Mutating a nanobody against an acyl-CoA thioester hydrolase

Target, an acyl-CoA thioester hydrolase from Moraxellaceae: MRLMWTVQPAYIHQVIVNSTHQDEFGHTNNVAYLQWLEQAAWGHSNALGLDIAAYYRLGCGCVVRKHELNYRLPTYAGDELQIGTWISANDGKLSTTRDYQIIRVADGKTVLTGQTQFVTVDMKTGKPKRMPDEFISAYQVLSA

Starting nanobody: EVQLVESGGGLVQAGGSLRLSCVASGITSLSDFMAWYRQPPGNERDWVATIIGSNILYADSVKGRFTVSRDNAKNTLYLQMNSLEPEDTATYYCWDFDRDIWGQGTLVTVSS

A model of the two together, with the target as the first chain:
Amino acid sequence: MRLMWTVQPAYIHQVIVNSTHQDEFGHTNNVAYLQWLEQAAWGHSNALGLDIAAYYRLGCGCVVRKHELNYRLPTYAGDELQIGTWISANDGKLSTTRDYQIIRVADGKTVLTGQTQFVTVDMKTGKPKRMPDEFISAYQVLSA
Amino acid sequence: EVQLVESGGGLVQAGGSLRLSCVASGITSLSDFMAWYRQPPGNERDWVATIIGSNILYADSVKGRFTVSRDNAKNTLYLQMNSLEPEDTATYYCWDFDRDIWGQGTLVTVSS
């Protein structure tokens, strides 16, 4: 079965939902999705060579400005999910936007779409800081 | 047209307090990425504080003394300045990241 991505993702993270992710209603709790998105984001950054050591070397960090998550369908223990992620905007200055789509493998349906806006800051002080050329070149925008 | 107007500056004794206002006009909602900067007389503009979404970040020189807040109903960003010191003397500016605009500034003078 071909999975229907809105944008061909730059990185795909795979998860099997387990019982520790369930809430008292038997559905995957909302915090679990955010954790998986964070894992996908780091997976992508690591694959680009921008791991935590690179962030320390460059003296730059990212602060979340906004998360936007649309929960389309519930998921349950045993579901296999693919979390696709890509950069949807990068101003080359302070702001980067990352998009997500989670697809359930069994039926190919989108269970979540999401977006996170990041701001580059000085890692020591927290002051807004112009992103280094390494971020500009690595975090390239993909569009549909 | 979108404009930022700072107010609330003035002369104050060391140890005193002031609250600065930055009123945004020509918009329906205040940006969630704004900052306060200050320019001491004869010096470069210095970063004071930033609000980015739910995160509020302060320069070390003002932590514990200055507080940023906002009133979305009034499209106003505030800077509450307590325990003022002579080195806080500066023209204070607010900045809107999305629109890349600055206010005209409000002068704060702290006398010893």
């Amino acid at each position: 079965m071909r999975l229907m991505w809105t944008v061909q993702p730059a990185y795909i993270h795979q998860v099997i939902v387990n019982s520790t992710h369930q809430d008292e209603f038997g559905h995957t709790n909302n915090v679990a999705y955010l954790q998986w998105l964070e894992q996908a984001a780091w997976g992508h950054s690591n694959a680009l060579g921008l791991d935590i050591a690179a962030y320390y070397r460059l003296g730059c960090g990212c602060v979340v400005r906004k998360h936007e998550l649309n929960y389309r369908l519930p998921t349950y223990a045993g579901d296999e999910l693919q979390i696709g992620t890509w950069i949807s905007a990068n101003d080359g200055k302070l702001s980067t936007t990352r998009d997500y789509q989670i697809i359930r493998v069994a039926d190919g349906k989108t269970v979540l779409t999401g977006q996170t806006q990041f701001v580059t800051v000085d890692m020591k002080t927290g002051k807004p800081k112009r992103m280094p050329d390494e971020f500009i070149s690595a975090y390239q925008v993909l569009s549909a | 047209e979108v404009q930022l107007v700072e107010s609330g500056g003035g002369l104050v004794q060391a140890g005193g307090s002031l609250r600065l206002s930055c009123v945004a006009s020509g918009i329906t909602s205040l940006s969630d990425f704004m900052a306060w900067y200050r320019q001491p007389p004869g010096n470069e503009r210095d970063w004071v504080a930033t609000i980015i979404g739910s995160n509020i970040l302060y320069a070390d020189s003002v932590k514990g003394r200055f507080t940023v807040s906002r009133d979305n109903a009034k499209n106003t960003l505030y800077l509450q300045m307590n325990s003022l010191e002579p080195e806080d003397t500066a023209t204070y500016y607010c900045w809107d990241f999305d629109r890349d605009i600055w206010g005209q500034g409000t002068l704060v003078t702290v006398s010893s």

The site on the target combined strand residues Val63, Val64, Arg65, Ser95, Val119 and Val121 with loop residues Leu94, Thr125, Gly126, Lys127 and Pro128. Numbering is sequential along each chain and follows no antibody scheme.

In the starting nanobody, Asp32 and Asp98 formed salt bridges with target Arg65, while Phe33 and Ile52 lay against that arginine and target Val119. Binder Asn55 met the target strand at Val63 and Val64, and binder Phe97 touched target Leu94 and Ser95. Binder Trp47, Thr50 and Leu57 covered the target loop from Gly126 to Pro128.

All structures and effects described here came from computation, with nothing measured in the laboratory. Each mutant was built from and compared with the template, meaning the best nanobody up to that point.

1. N55R, in CDR2, gave a predicted loss. Asn55 had rested on target Val63 and hydrogen-bonded to the backbone of target Val64. A short amide may suit this close approach better than a long, charged side chain, but the mutant could not be placed reliably enough to tell.

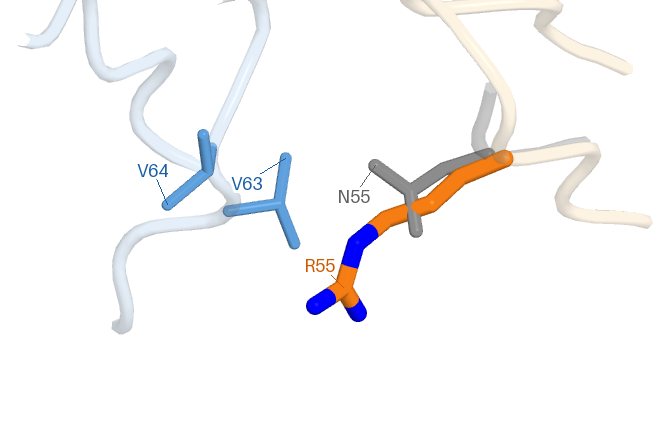
N55R beside target Val63 and Val64, with the old side chain gray, the new one orange and target residues blue. In every panel, a dashed line is a polar contact in that particular model; only those that persist from model to model count as bonds in the text.

2. T50N, I52L and N55D in CDR2, together with F97L in CDR3, produced a large predicted loss. The original residues had reached across the site, touching target Pro128, Val119, Val63 and Leu94, among others. No dependable binding arrangement emerged, and the loss could not be assigned to any one mutation.

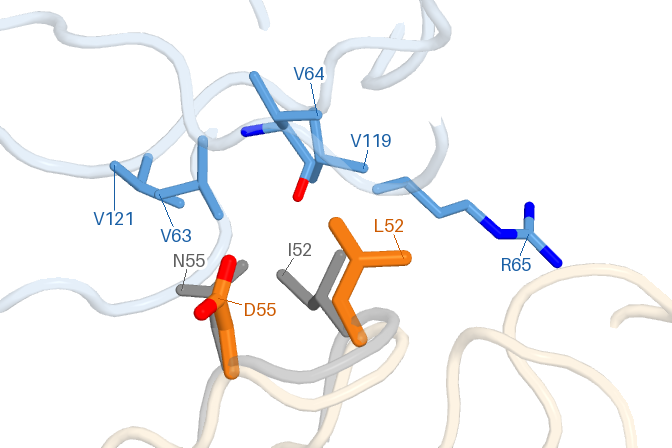
I52L and N55D, laid onto the template's pose, near target Val63, Val64, Arg65 and Val119.

3. A predicted loss followed F33L in CDR1. Phe33 had lain against target Arg65 and Val119. Leucine is also hydrophobic but lacks the flat ring that can sit along an arginine. That may explain the result, although the mutant's placement was uncertain.

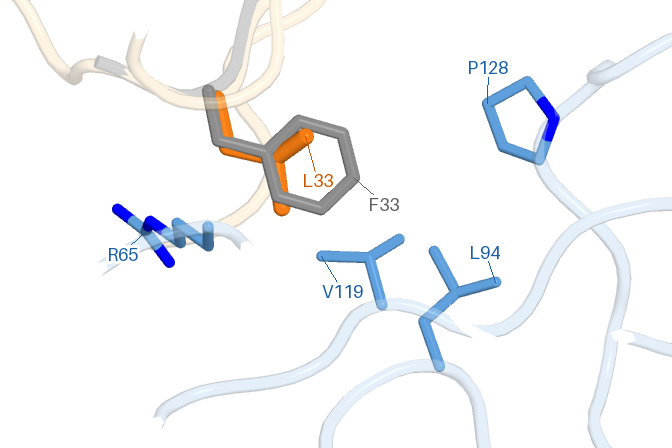
F33L with target Arg65, Leu94, Val119 and Pro128.

4. F97Y, in CDR3, brought a predicted gain, and this mutant became the template. Phe97 had touched target Leu94 and Ser95. Tyrosine kept the Leu94 contact and formed a hydrogen bond to target Asp91, while binder Phe33 also reached Leu94. The added hydroxyl, the extra packing or both could have helped.

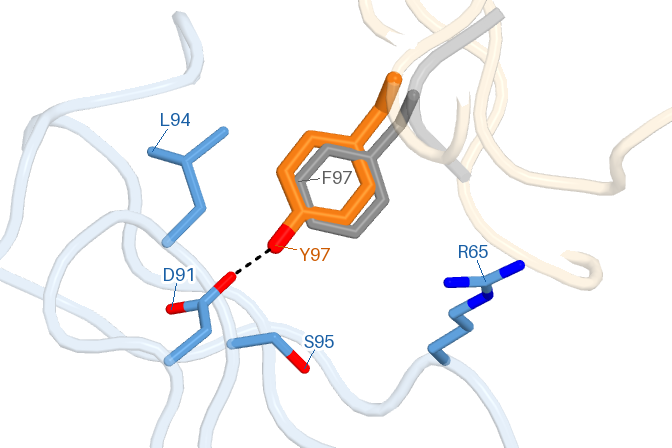
F97Y with target Arg65, Asp91, Leu94 and Ser95.

5. N55R, now made on the Tyr97 template, again led to a predicted loss. Arg55 still leaned on target Val63 but lacked asparagine's hydrogen bond to the target Val64 backbone. This suggested that packing alone did not replace what the asparagine supplied.

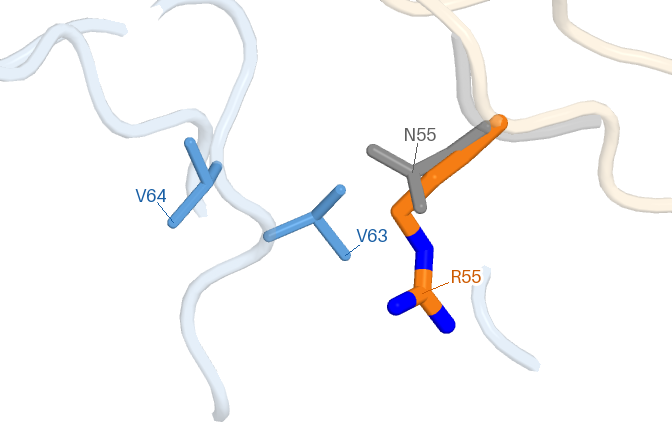
N55R next to target Val63 and Val64.

6. D32Y, in CDR1, caused a large predicted loss. Asp32 had both packed against target Arg65 and paired with its positive charge. Tyrosine is bulky and neutral, so removal of the salt bridge was a plausible cause, though the new contacts could not be established.

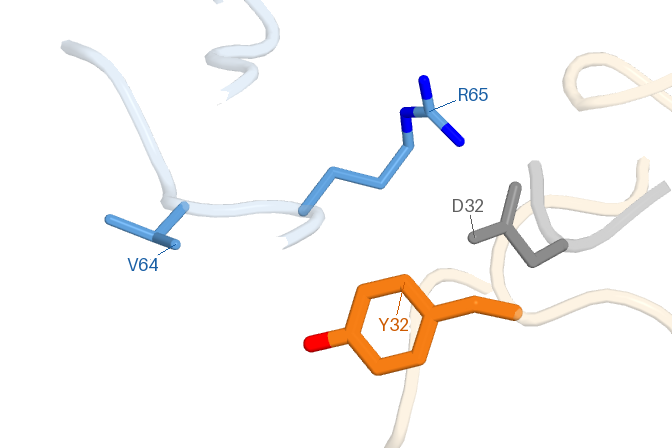
D32Y near target Val64 and Arg65.

7. With Y58E, in CDR2, the prediction was essentially unchanged, and the template kept its tyrosine. Both side chains only grazed target Thr125. Exchanging a ring for an acid probably mattered little because this position lay at the margin of the interface.

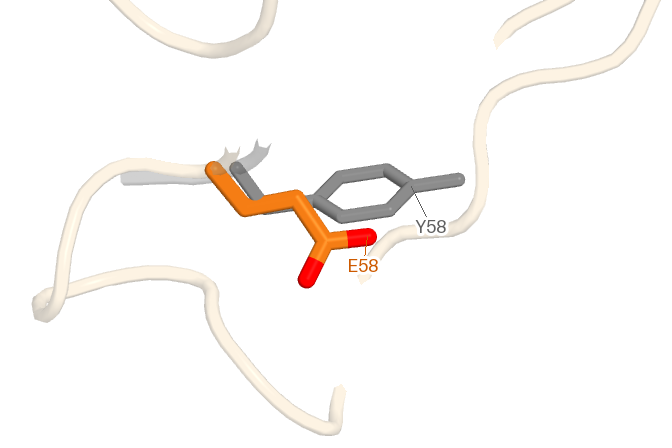
Y58E, with no target residue close enough to be drawn.

8. L30I in CDR1 and W95Y in CDR3 together yielded a large predicted gain, and both were carried forward. Position 30 had no consistent target contact before or after. Binder Trp95 had brushed target Leu94, whereas Tyr95 made no lasting contact. Binder Tyr97 gained packing against target Pro128 and gave up its hydrogen bond to target Asp91, while framework Trp47 lost contact with that proline. The smaller ring may have let its neighbours settle differently, but neither mutation was tested alone, and the contacts did not explain the size of the gain.

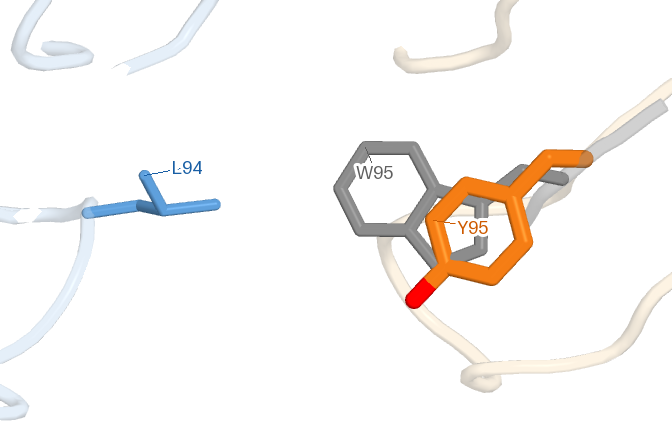
W95Y beside target Leu94.

9. S31T in CDR1, with S54E, I56L and L57F in CDR2, gave a predicted gain, and all four entered the template. Leu57 had rested on target Gly126, and the larger Phe57 kept that contact while extending to target Val63. Position 31 still only skimmed target Arg65, and positions 54 and 56 remained without regular contacts. A ring spanning loop and strand was the most visible explanation, but its share was not isolated.

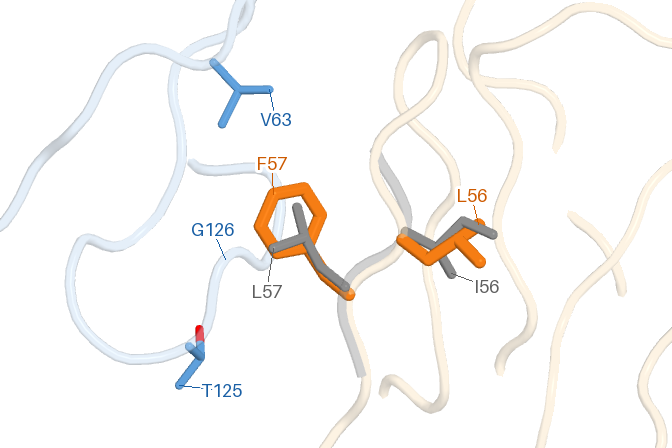
L57F and I56L with target Val63, Thr125 and Gly126.

10. Combining D32T in CDR1 with N55P in CDR2 resulted in a large predicted loss. Thr32 offered target Arg65 a hydrogen bond in place of aspartate's salt bridge and packing. Pro55 stayed against target Val63, but the bond to the target Val64 backbone disappeared, consistent with proline having no hydrogen-bond donor. Either change could have been costly.

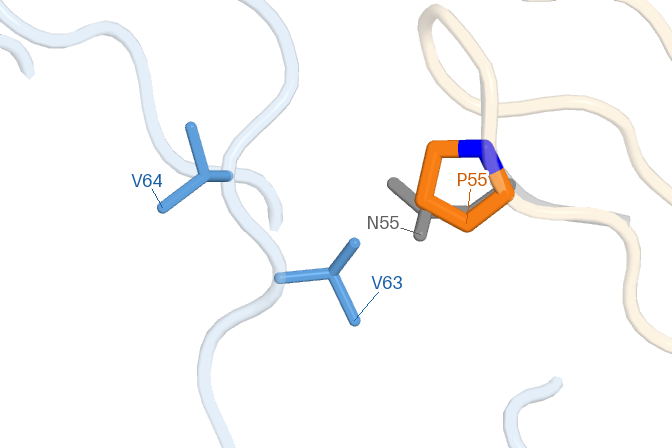
N55P beside target Val63 and Val64.

11. For I52M, in CDR2, the outcome was a large predicted loss. In this template Ile52 touched target Val63, Arg65 and Val119, and methionine reached the same residues. However, binder Asn55 no longer packed against Val63. The compact, branched shape of isoleucine probably fitted this spot in a way that a longer, flexible side chain could not, despite having the same partners.

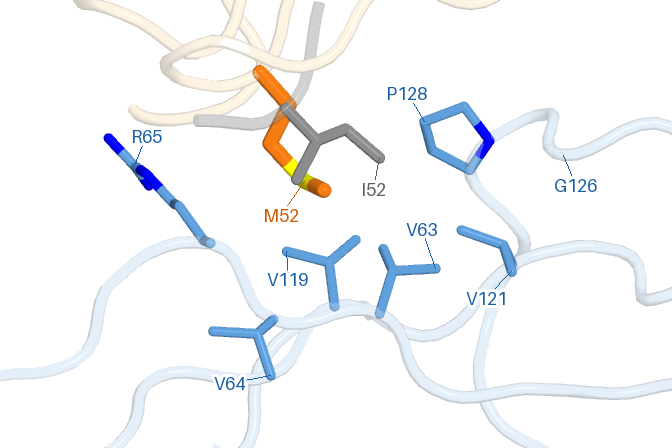
I52M among target residues including Val63, Arg65, Val119 and Val121.

12. N55R and F57L in CDR2, plus Y97F and R99Y in CDR3, led to a large predicted loss. Leu57 kept target Gly126 but no longer reached target Val63, and binder Phe33 lost a contact it had acquired with target Pro128. Phe97 retained tyrosine's partners, and position 99 stayed out of regular contact. Here Arg55 preserved both the packing and the backbone hydrogen bond of Asn55, so keeping that bond was not enough to protect the combination.

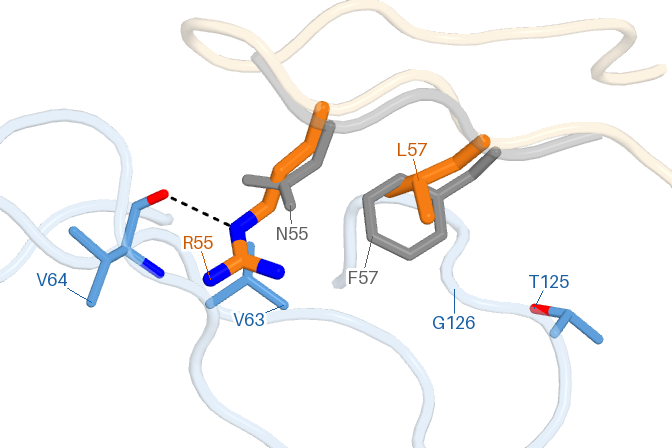
N55R and F57L with target Val63, Val64, Thr125 and Gly126.

13. D32W in CDR1, with I52W, F57N and Y58S in CDR2, produced a large predicted loss. The mutations removed an acid from target Arg65, added bulk where Ile52 had met the target strands, and took away the ring between target Val63 and Gly126. Several of these could have hurt, but there was no trustworthy model of the complex to separate them.

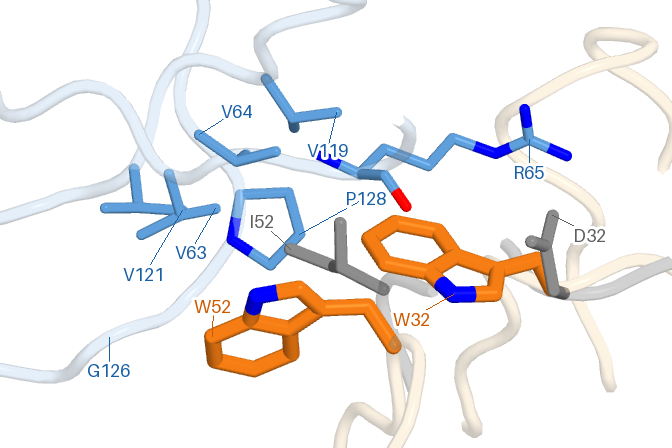
I52W and D32W near target residues including Val63, Arg65 and Val119.

14. G53K, in CDR2, brought a large predicted loss. Glycine had made only glancing contact with target Arg65, whereas lysine pressed against it. The added contact put like charges together, which was probably unfavorable. The loop may also have relied on glycine's small size or backbone freedom.

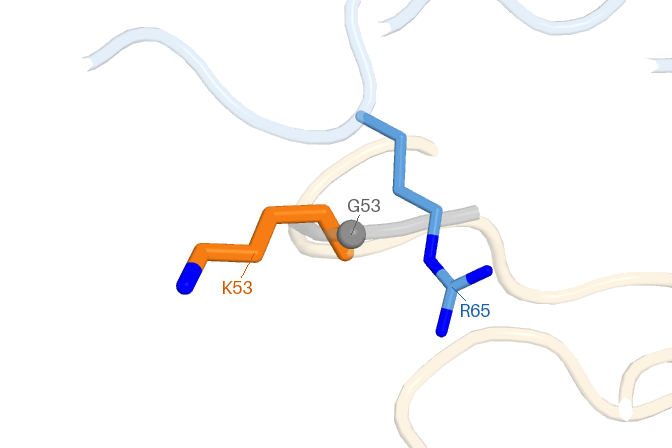
G53K beside target Arg65.

15. I52V and N55R in CDR2, with Y95W and R99Y in CDR3, ended in a large predicted loss. Val52 kept isoleucine's partners and position 99 remained uninvolved, but Arg55 lacked the bond to target Val64, and binder Phe33 came away from target Arg65. Binder Trp95 now touched target Leu94 and Pro128. Binder Trp47 regained that proline, while binder Tyr97 left it for target Asp91 and Ser95. This largely reversed the rearrangement in mutant 8, hinting that Tyr97 was better placed on the proline, although the simultaneous mutations left the cause open.

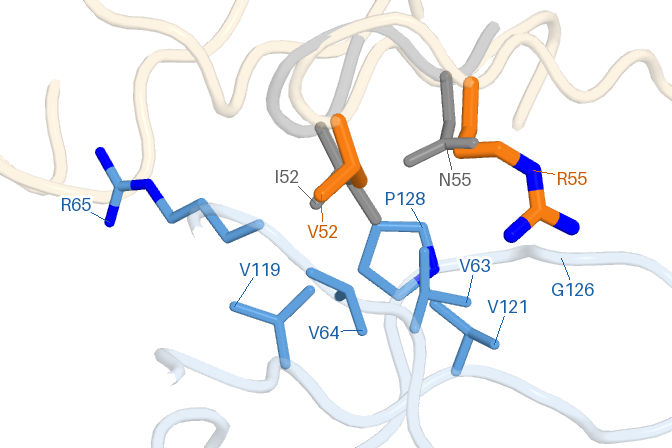
I52V and N55R with target residues including Val63, Val64, Arg65 and Val119.

16. The CDR2 pair I52L and Y58F gave a predicted loss. Leu52 kept target Val63, Arg65 and Val119, and position 58 still only brushed target Thr125. Binder Asn55, however, lost both its packing and its backbone hydrogen bond. Since position 58 had tolerated glutamate, the altered branching at 52 was the likelier cause, perhaps through a shift of the loop.

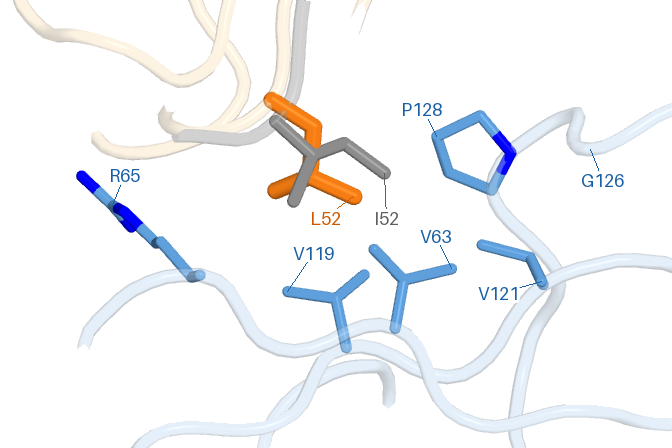
I52L amid target residues including Val63, Arg65, Val119 and Val121.

17. F33N, I52M, N55I and D98E, spread over all three CDRs, caused a large predicted loss. Phe33 had by then spanned target Arg65, Leu94, Val119 and Pro128, a surface that a small, polar asparagine would be unlikely to cover. Ile55 lacked the amide, and Glu98 kept the charge on a longer arm. The mutant's position on the target was unresolved, and I52M had already been costly alone, so little could be inferred about the other three.

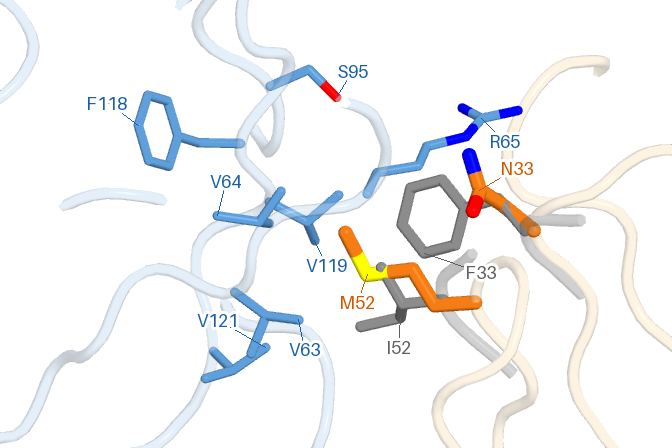
I52M and F33N, overlaid on the template's pose, near target Val63, Arg65, Ser95 and Val119.

18. D98W, in CDR3, resulted in a large predicted loss. Aspartate's salt bridge with target Arg65 was replaced by packing against target Arg65 and Ser95, and binder Phe33 lost its own contact with the arginine. The large ring apparently could not make up for the missing charge and the disturbed packing nearby.

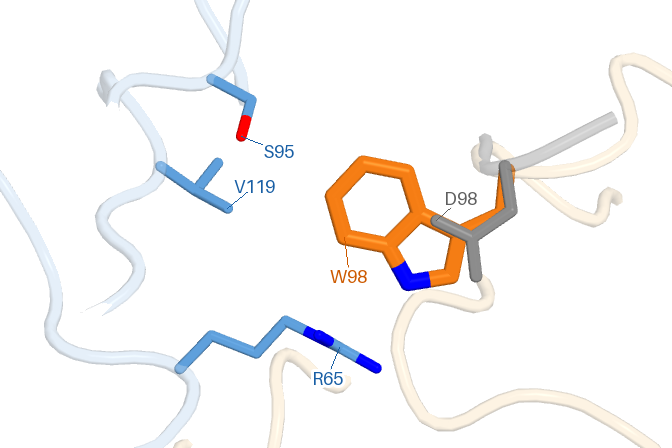
D98W with target Arg65, Ser95 and Val119.

The best design overall was mutant 9, which carried L30I, S31T, S54E, I56L, L57F, W95Y and F97Y. It showed a large predicted gain over the starting nanobody, and its interface was modelled with confidence.

Final nanobody: EVQLVESGGGLVQAGGSLRLSCVASGITSITDFMAWYRQPPGNERDWVATIIGENLFYADSVKGRFTVSRDNAKNTLYLQMNSLEPEDTATYYCYDYDRDIWGQGTLVTVSS

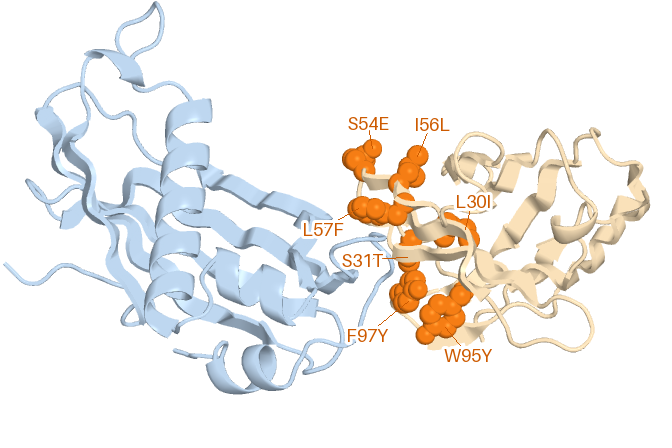
The whole final complex, with the target pale blue, the binder pale orange and the side chains that differ from the start as orange spheres.

The predictions favored a binder that met target Arg65 with acids and covered the surrounding hydrophobic surface with closely fitting side chains. Binder Asp32 and Asp98 supplied the charge, and Phe33 laid a ring across the arginine and its nonpolar neighbours. In CDR2, the preferred residues were the branched Ile52 against the target valines, the minimal Gly53, and Asn55 hydrogen-bonded to the target backbone.

Around that core, the favored design placed Phe57 between target Val63 and Gly126, Tyr97 on target Leu94 and Pro128, and Trp47 and Thr50 along the target loop ending at Pro128. Binder Tyr95 was preferred to tryptophan when paired with Ile30, while the peripheral position 58 accepted glutamate.

The predictions argued against replacing either aspartate with a neutral residue, putting lysine at 53 or arginine at 55, and removing the ring at 33. They also disfavored every mutant that altered Ile52, even conservatively. At this site, matching charge and shape appeared to matter more than simply adding contacts.